# Fitting a nanobody to a YbaB/EbfC protein

One arginine on a helix of the target is held by a tyrosine, an asparagine and an aspartate of the starting nanobody, with a leucine lying against it. The target is a nucleoid-associated protein of the YbaB/EbfC family from Katanobacteria, possibly just one domain of it.

Target sequence: MFEQMKQLNDLRKQGQKLKSEMERISVEVSEGDVRIKIRGDQEIEEITVDGEKRDDLKKALNKAIKESQKEVSKKLSGMLMDMKVPGL

Starting nanobody: EVQLVESGGGLVQPGGSLRLSCTTSTSLLDFLYLGWYRQAPGKQRELVASISSRGSTDYADSMKGRFTISRDNARNTVFLEMNNLTTEDTAVYYCNALQFILFRGIQDYWGQGTQVTVSS

Predicted structure:
């Protein structure tokens, strides 16, 4: 049915906009001696502790975040179909 | 990374049938939509059939009644049954998956394609 095709194209378009906007956002925070730079899609770009880069922490946390996002997104897939929410 | 691998293409005579398969590297339940597209030489890629995570199907008008999309969640496989093929169905057929990832938007995955050739 053409209605489902229109919904598919709308989801694709809105999803690409969200992806682009999230990737361009960058935030840097400091808590004590820890400094973190993170994107809007929650990709950690840098972690330093006492001025030293901690690539081990960056790698581990990015893996955990990506796995968490994926699991949450599985549960939300059904809600997207029921609610027809753009960009989710 | 998500990978889609198509199979089942080949040479068939007009009026014949083929079954295409697309195996995914992750659960089919990860995706909002799965679908088949095709592209004939010199033409733009067009949607053939789609199936939602809830099992709702849709077909391009010219394929309706001849083609059936289905899935086997246990085998991570999506199928396209193609019947009453004509030379106009000659194309490369592509598997497609749309995945929603919170904070990352819609991820759009494509297979490498499988050739279907309908000729006498």
């Amino acid at each position: 049915m053409f209605e489902q095709m229109k919904q598919l194209n709308d989801l694709r378009k809105q999803g690409q906009k969200l992806k682009s906007e999230m990737e361009r956002i960058s935030v840097e925070v400091s808590e004590g001696d820890v400094r973190i730079k993170i994107r809007g899609d929650q990709e950690i770009e840098e972690i330093t502790v006492d001025g030293e880069k901690r690539d081990d922490l960056k790698k581990a946390l990015n893996k955990a975040i990506k796995e968490s996002q994926k699991e949450v997104s599985k549960k939300l897939s059904g809600m997207l179909m029921d609610m027809k929410v753009p960009g989710l | 990374e998500v990978q889609l691998v198509e199979s089942g293409g080949g040479l068939v005579q007009p009026g014949g049938s083929l079954r295409l398969s697309c195996t995914t590297s992750t659960s089919l339940l990860d995706f909002l939509y799965l679908g088949w597209y095709r592209q004939a030489p010199g033409k733009q890629r067009e949607l053939v059939a789609s199936i939602s995570s809830r099992g709702s199907t849709d077909y391009a008008d010219s394929m309706k009644g001849r083609f059936t999309i289905s899935r086997d969640n246990a085998r991570n496989t999506v199928f396209l049954e193609m019947n009453n093929l004509t030379t106009e169905d000659t194309a490369v057929y592509y598997c497609n998956a749309l995945q929603f990832i919170l904070f990352r938007g819609i991820q759009d995955y494509w297979g490498q394609g499988t050739q279907v050739t309908v000729s006498s």

That arginine is the target's R12. Numbering runs sequentially along each chain, with no antibody scheme. All structures and effects on binding come from a computer model's assessment of the interface, not from experiment. Each round mutates the binder's baseline, the best design so far.

## The helical face and its borders

What does Y33Q+T57A do to the starting design? It ranks worse. In CDR1, Y33 rests against the target's L8 and L11, while T57 in CDR2 has no regular partner. The variant cannot be placed reliably. Polar glutamine may suit the leucines poorly, though the two mutations are not tested apart.

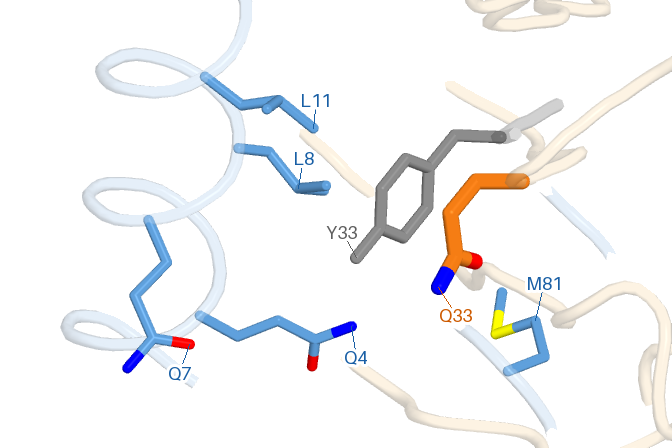
Y33Q near target L8 and L11, with the old side chain gray, the new one orange and target residues blue. Here and below, any dashes link polar atoms that lie close in one sampled model; the text follows the consensus of the predictions, so the two can differ.

How does L98I+F103I fare in CDR3? The calculation disfavors it. Binder L98 lies against target L8 and R12, and binder F103 against the loop residues D41 and Q42. No dependable pose emerges. Isoleucine branches close to the backbone and lacks a flat ring, so either fit could be disturbed.

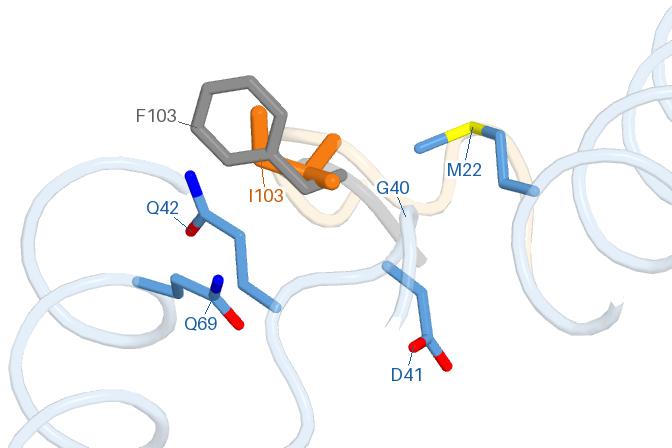
F103I beside target D41 and Q42.

What follows from D30N+Y33F in CDR1? The ranking is about the same. Neutral N30 gives up the salt bridge to target K74 and only grazes it. F33 keeps target L8 and L11 and adds M81 and L88, while binder S50 gains a hydrogen bond to target Q4. Gains and losses may cancel, and the baseline stays.

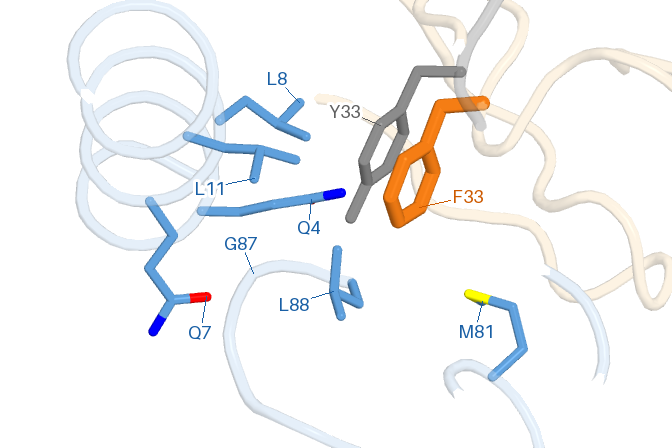
Y33F among target L8, L11, M81 and L88.

How does S52G+I101F compare? It comes out behind in the prediction. S52 in CDR2 only brushes target M81, and I101 in CDR3 skims target Q69, K70 and S73. The variant's placement is uncertain, and such light contacts do not explain the result.

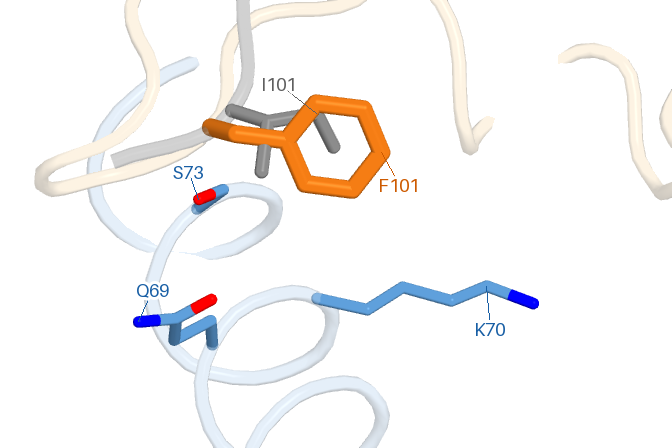
I101F near target Q69, K70 and S73.

## CDR2 and CDR3

What happens with S53A+S56H in CDR2? The prediction is essentially unchanged, so neither is kept. Nonpolar A53 settles against target M81, which serine only grazed, and position 56 still has no steady partner. Binder R54 moves its hydrogen bond from the backbone of target G78 to that of M81, and binder D58 leaves target M1.

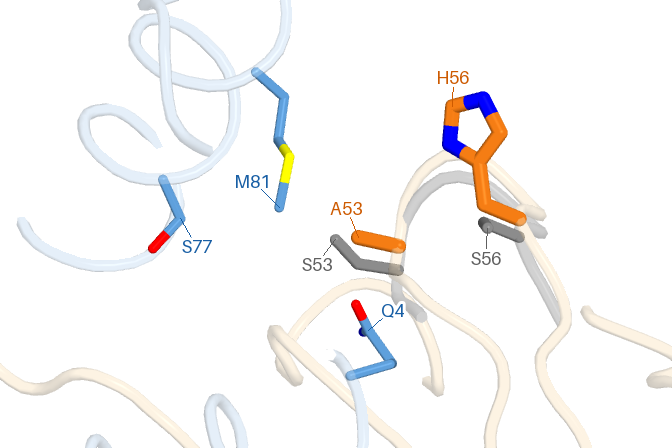
S53A+S56H with target Q4, S77 and M81.

Where does S56D+G105Q land? The modelled interaction gets weaker, with no reliable pose. Binder S56 has no lasting contact to lose, whereas G105 in CDR3 passes close to target G15 and L18. A side chain there might crowd the helix, although the added charge at 56 could also matter.

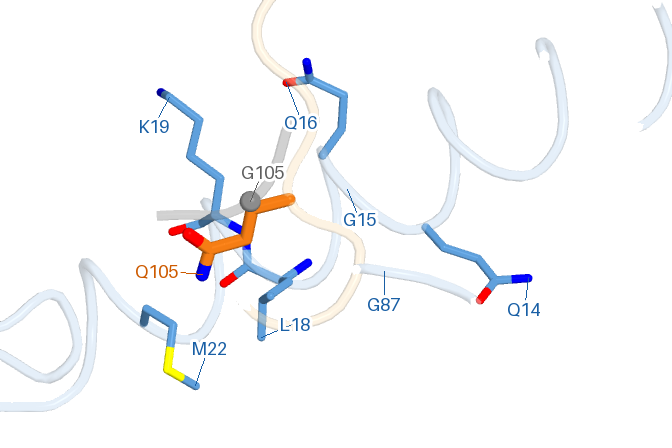
G105Q, laid onto the earlier design's pose, near target G15 and L18.

What about S56K+L102I? This pair ranks better and becomes the baseline. Binder I102 keeps leucine's contact with target L76 and its backbone hydrogen bond to S73, and adds Q69 and V72. K56 finds no steady partner, and binder D58 and F100 lose target M1 and L80, respectively. A closer fit of isoleucine to the helix is a plausible reason, but the lysine may contribute.

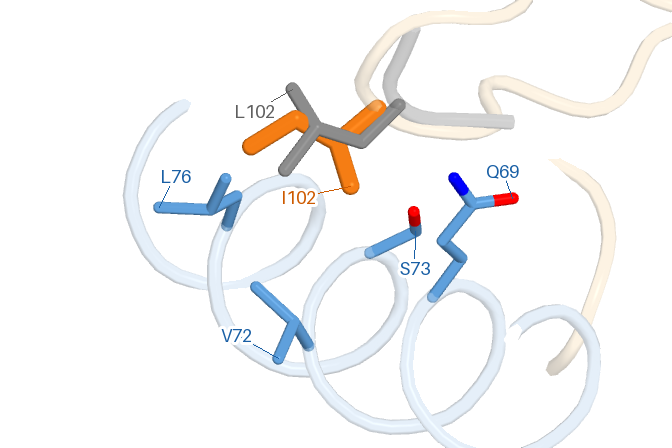
L102I against target Q69, V72, S73 and L76.

How does the new baseline respond to D58L+I106L? The variant ranks worse. In CDR2, L58 trades target Q4 for the nonpolar M1 and M5. In CDR3, L106 touches target L11 and G15 just as isoleucine does. Binder Q107 gains target K19, but binder Y33 loses L11 and framework L47 loses L8, which suggests a subtle shift along the helix.

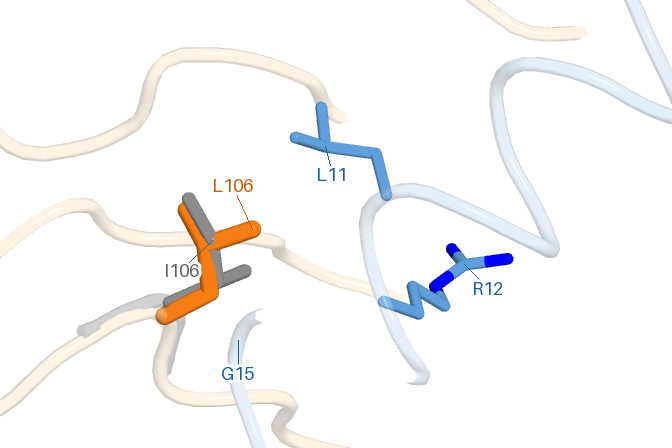
I106L beside target L11, R12 and G15.

What is the effect of S53G+G105Y? It falls far behind in the prediction, and its position on the target is unresolved. Binder S53 only brushes target M81. A bulky ring replacing binder G105 may find no room by target G15 and L18, which would fit the earlier result with glutamine, though neither is tested alone.

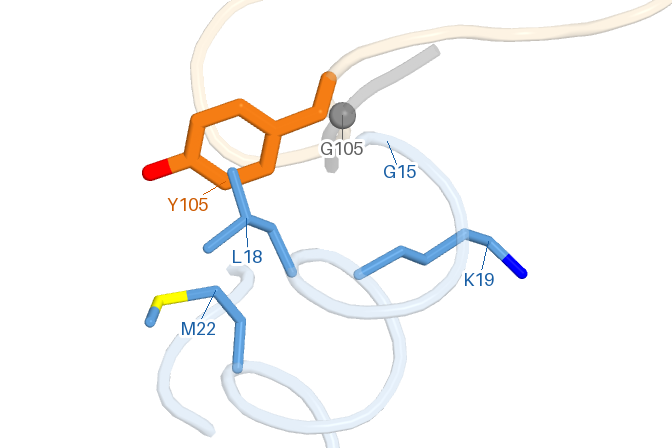
G105Y near target G15, L18, K19 and M22.

## The charged sites and their neighbors

How does D30R+R104F turn out? The calculation strongly disfavors it and gives no trustworthy pose. In the baseline, binder D30 forms salt bridges with target K70 and K74. Binder R104 pairs with target D41 and E43, and hydrogen-bonds to Q69 and the D41 backbone. Arginine at 30 would face like charges, and phenylalanine at 104 can replace none of those polar links.

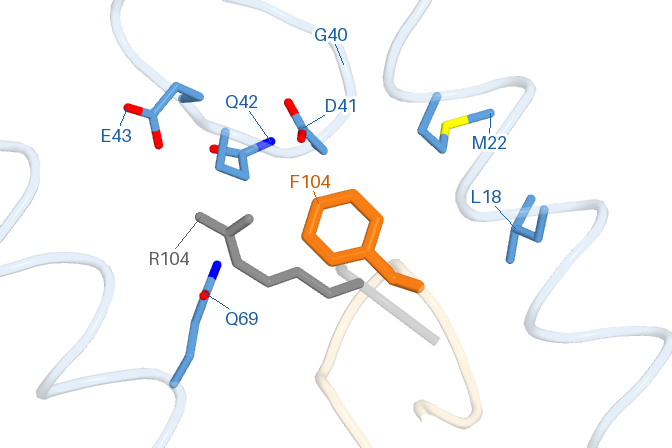
R104F near target D41, E43 and Q69.

What comes of Y33L+L98D? It ranks far worse, with no settled placement. Binder Y33 covers target L8 and L11, and binder L98 lies along R12. Aspartate could in principle pair with that arginine, but it removes nonpolar surface beside a leucine-rich patch. The smaller residue at 33 may share the cost.

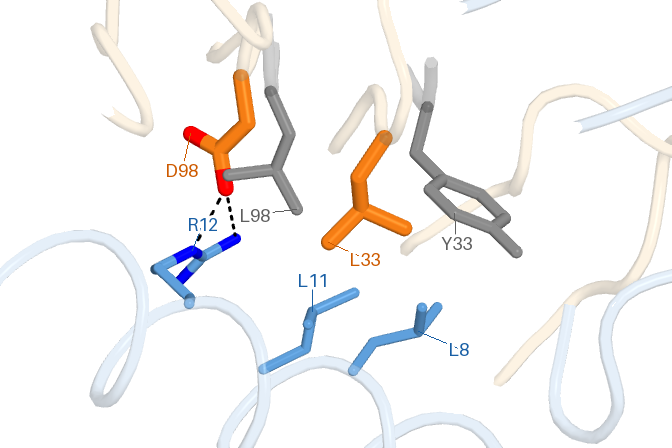
Y33L+L98D with target L8, L11 and R12.

And L98W+I101F? The modelled interaction gets much weaker. The baseline has binder L98 against target R12 and binder I101 against target K70, and the variant's contacts cannot be established. Both rings are larger than the side chains they replace, so crowding is a reasonable guess.

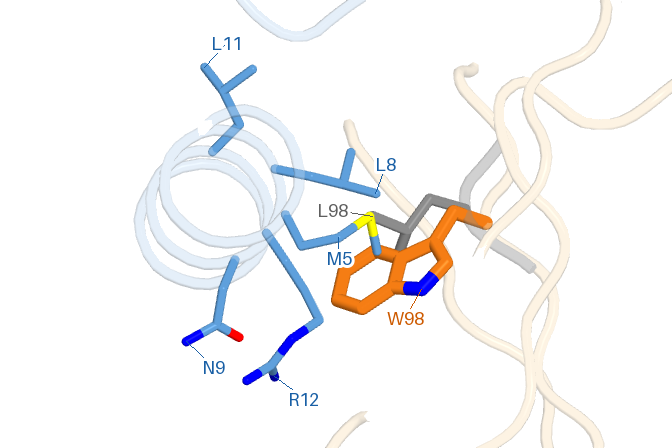
L98W near target L8, L11 and R12.

Where does L98R+I102T stand? It too is heavily disfavored by the calculation and lacks a dependable pose. Arginine at binder position 98 would bring positive charge beside target R12. Threonine at 102 keeps isoleucine's branching but offers less nonpolar surface to target V72 and L76. Either could be responsible.

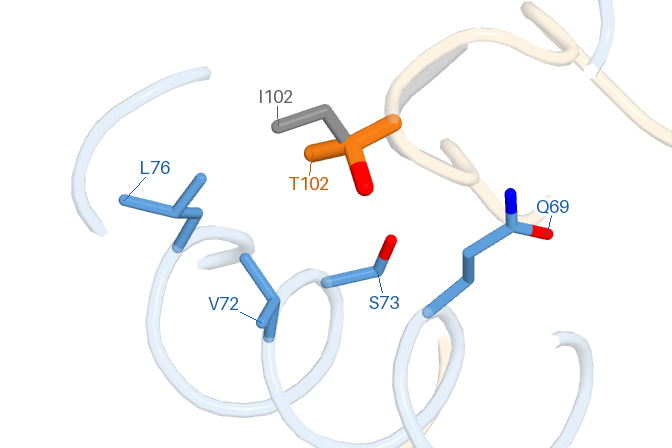
I102T beside target Q69, V72, S73 and L76.

## Around the ends of the target chain

What does S53T+D58W bring to CDR2? It comes out ahead in the prediction, and both mutations join the baseline. T53 rests on target M81, which serine only skimmed, and W58 lies against target Q4 as aspartate did. Contact with target L8 passes from binder L47 to L98. Extra nonpolar surface may help, but alanine at 53 also reached M81 without an overall gain.

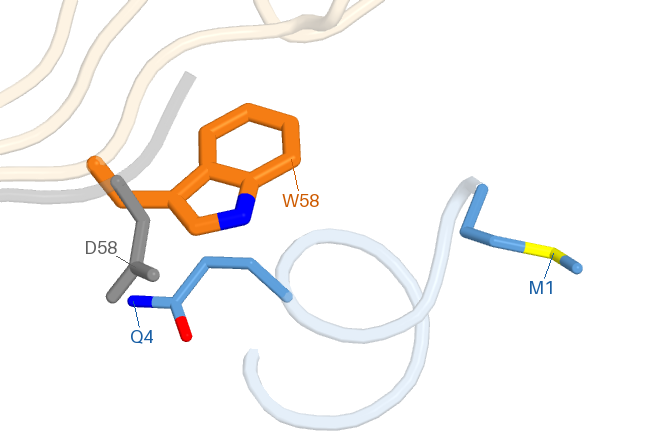
D58W beside target M1 and Q4.

How does W58L+I106L measure up? It ranks far worse. Binder L58 keeps target Q4 and adds M5, while L106 retains L11 and G15, and binder Q107 again reaches K19. However, binder L47 and S50 lose their links to target Q4, and L98 loses L8. These changes hint at a shifted fit without showing which mutation causes it.

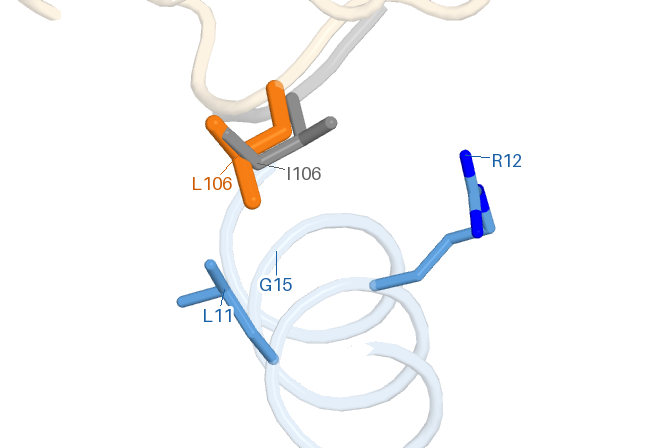
I106L with target L11, R12 and G15.

What is the outcome of Y33M+I106L? The predicted interaction is much weaker, and the pose is uncertain. In this baseline, binder Y33 touches target L8, L11 and L88 and hydrogen-bonds to the L88 backbone, which methionine's side chain cannot do. Binder I106 sits against target L11 and G15. Its replacement by leucine is shared with two earlier setbacks, making it a suspect.

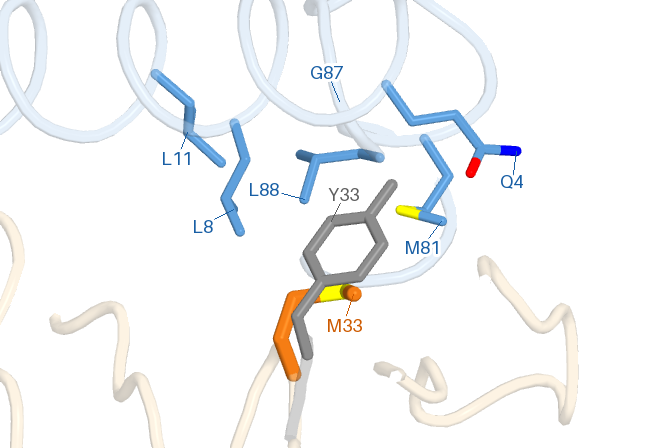
Y33M near target L8, L11, M81 and L88.

## CDR1 with the other loops

How does D30M+R104D perform? It comes out well behind in the prediction. Binder M30 touches target K70 and K74 but cannot form salt bridges. D104 pairs with target K19 and K66, yet loses arginine's links to E43 and Q69 and puts negative charge beside D41. Binder F100 and F103 gain target L80 and M22, while I102 loses V72. The new contacts apparently cannot make up for the original charge pairs.

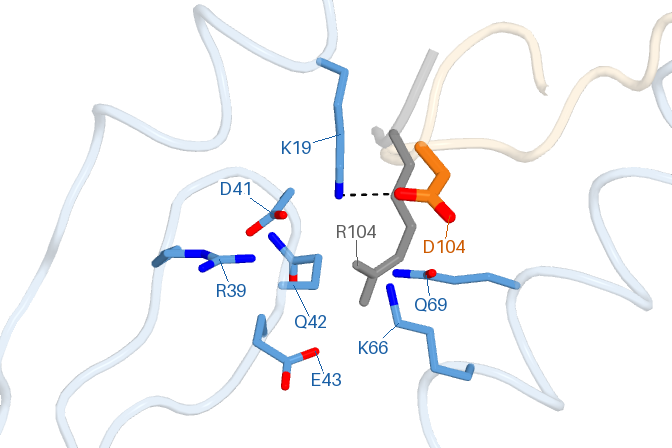
R104D among target K19, D41, E43 and K66.

What happens with Y33M+W58L? The modelled interaction gets stronger, and the pair is kept. Binder M33 gives up target L11 and the hydrogen bond to L88, but touches L8, M81 and L88. Binder L58 spans target M1, Q4, M5 and L88. Binder R54 and K56 also engage L88, and F100 reaches L80, while L47 and S50 lose target Q4 and T53 loses M81.

The two nonpolar side chains may help gather both ends of the target into one patch. Each fared badly alongside I106L, which points to that mutation as the earlier problem, although the pair may also depend on each other.

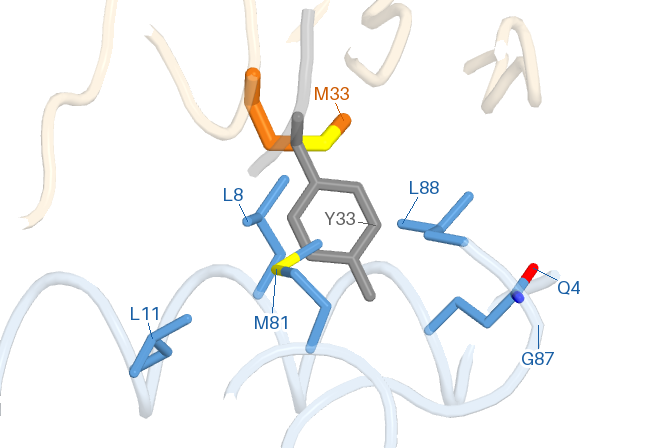
Y33M among target L8, M81 and L88.

## The assembled interface

The best design overall carries Y33M+S53T+S56K+D58L+L102I. It ranks far better than the start, and its predicted interface is moderately confident.

Final nanobody: EVQLVESGGGLVQPGGSLRLSCTTSTSLLDFLMLGWYRQAPGKQRELVASISTRGKTLYADSMKGRFTISRDNARNTVFLEMNNLTTEDTAVYYCNALQFIIFRGIQDYWGQGTQVTVSS

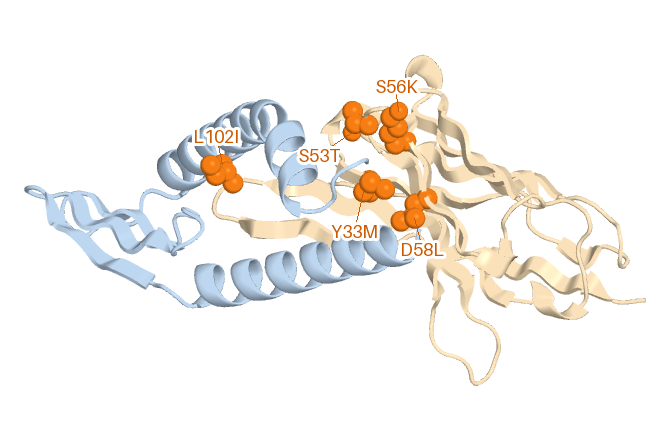
The final complex, with the target pale blue, the binder pale orange and side chains that differ from the start as orange spheres.

The predictions favor nonpolar side chains where the target exposes methionines and leucines: methionine at binder position 33 for L8, M81 and L88, together with leucine at 58 for M1, M5 and L88. Along the target's later helices, binder L32, F100 and I102 supply further nonpolar contact, with I102 against Q69 and V72 and its backbone bonded to S73.

They also favor keeping the matched charges. Binder D30 faces target K70 and K74, binder R104 faces D41 and E43, and binder R54 faces D82. Target R12 is held by binder Y37, N96 and D108, with L98 alongside, and every variant replacing that leucine ranks worse.

Mutations come in pairs throughout, so individual warnings remain inferences. The predictions lean against leucine at binder position 106, bulky side chains in place of G105, phenylalanine at 101, polar replacements at 33 or 102, and removing the charge pairs at 30 and 104 together.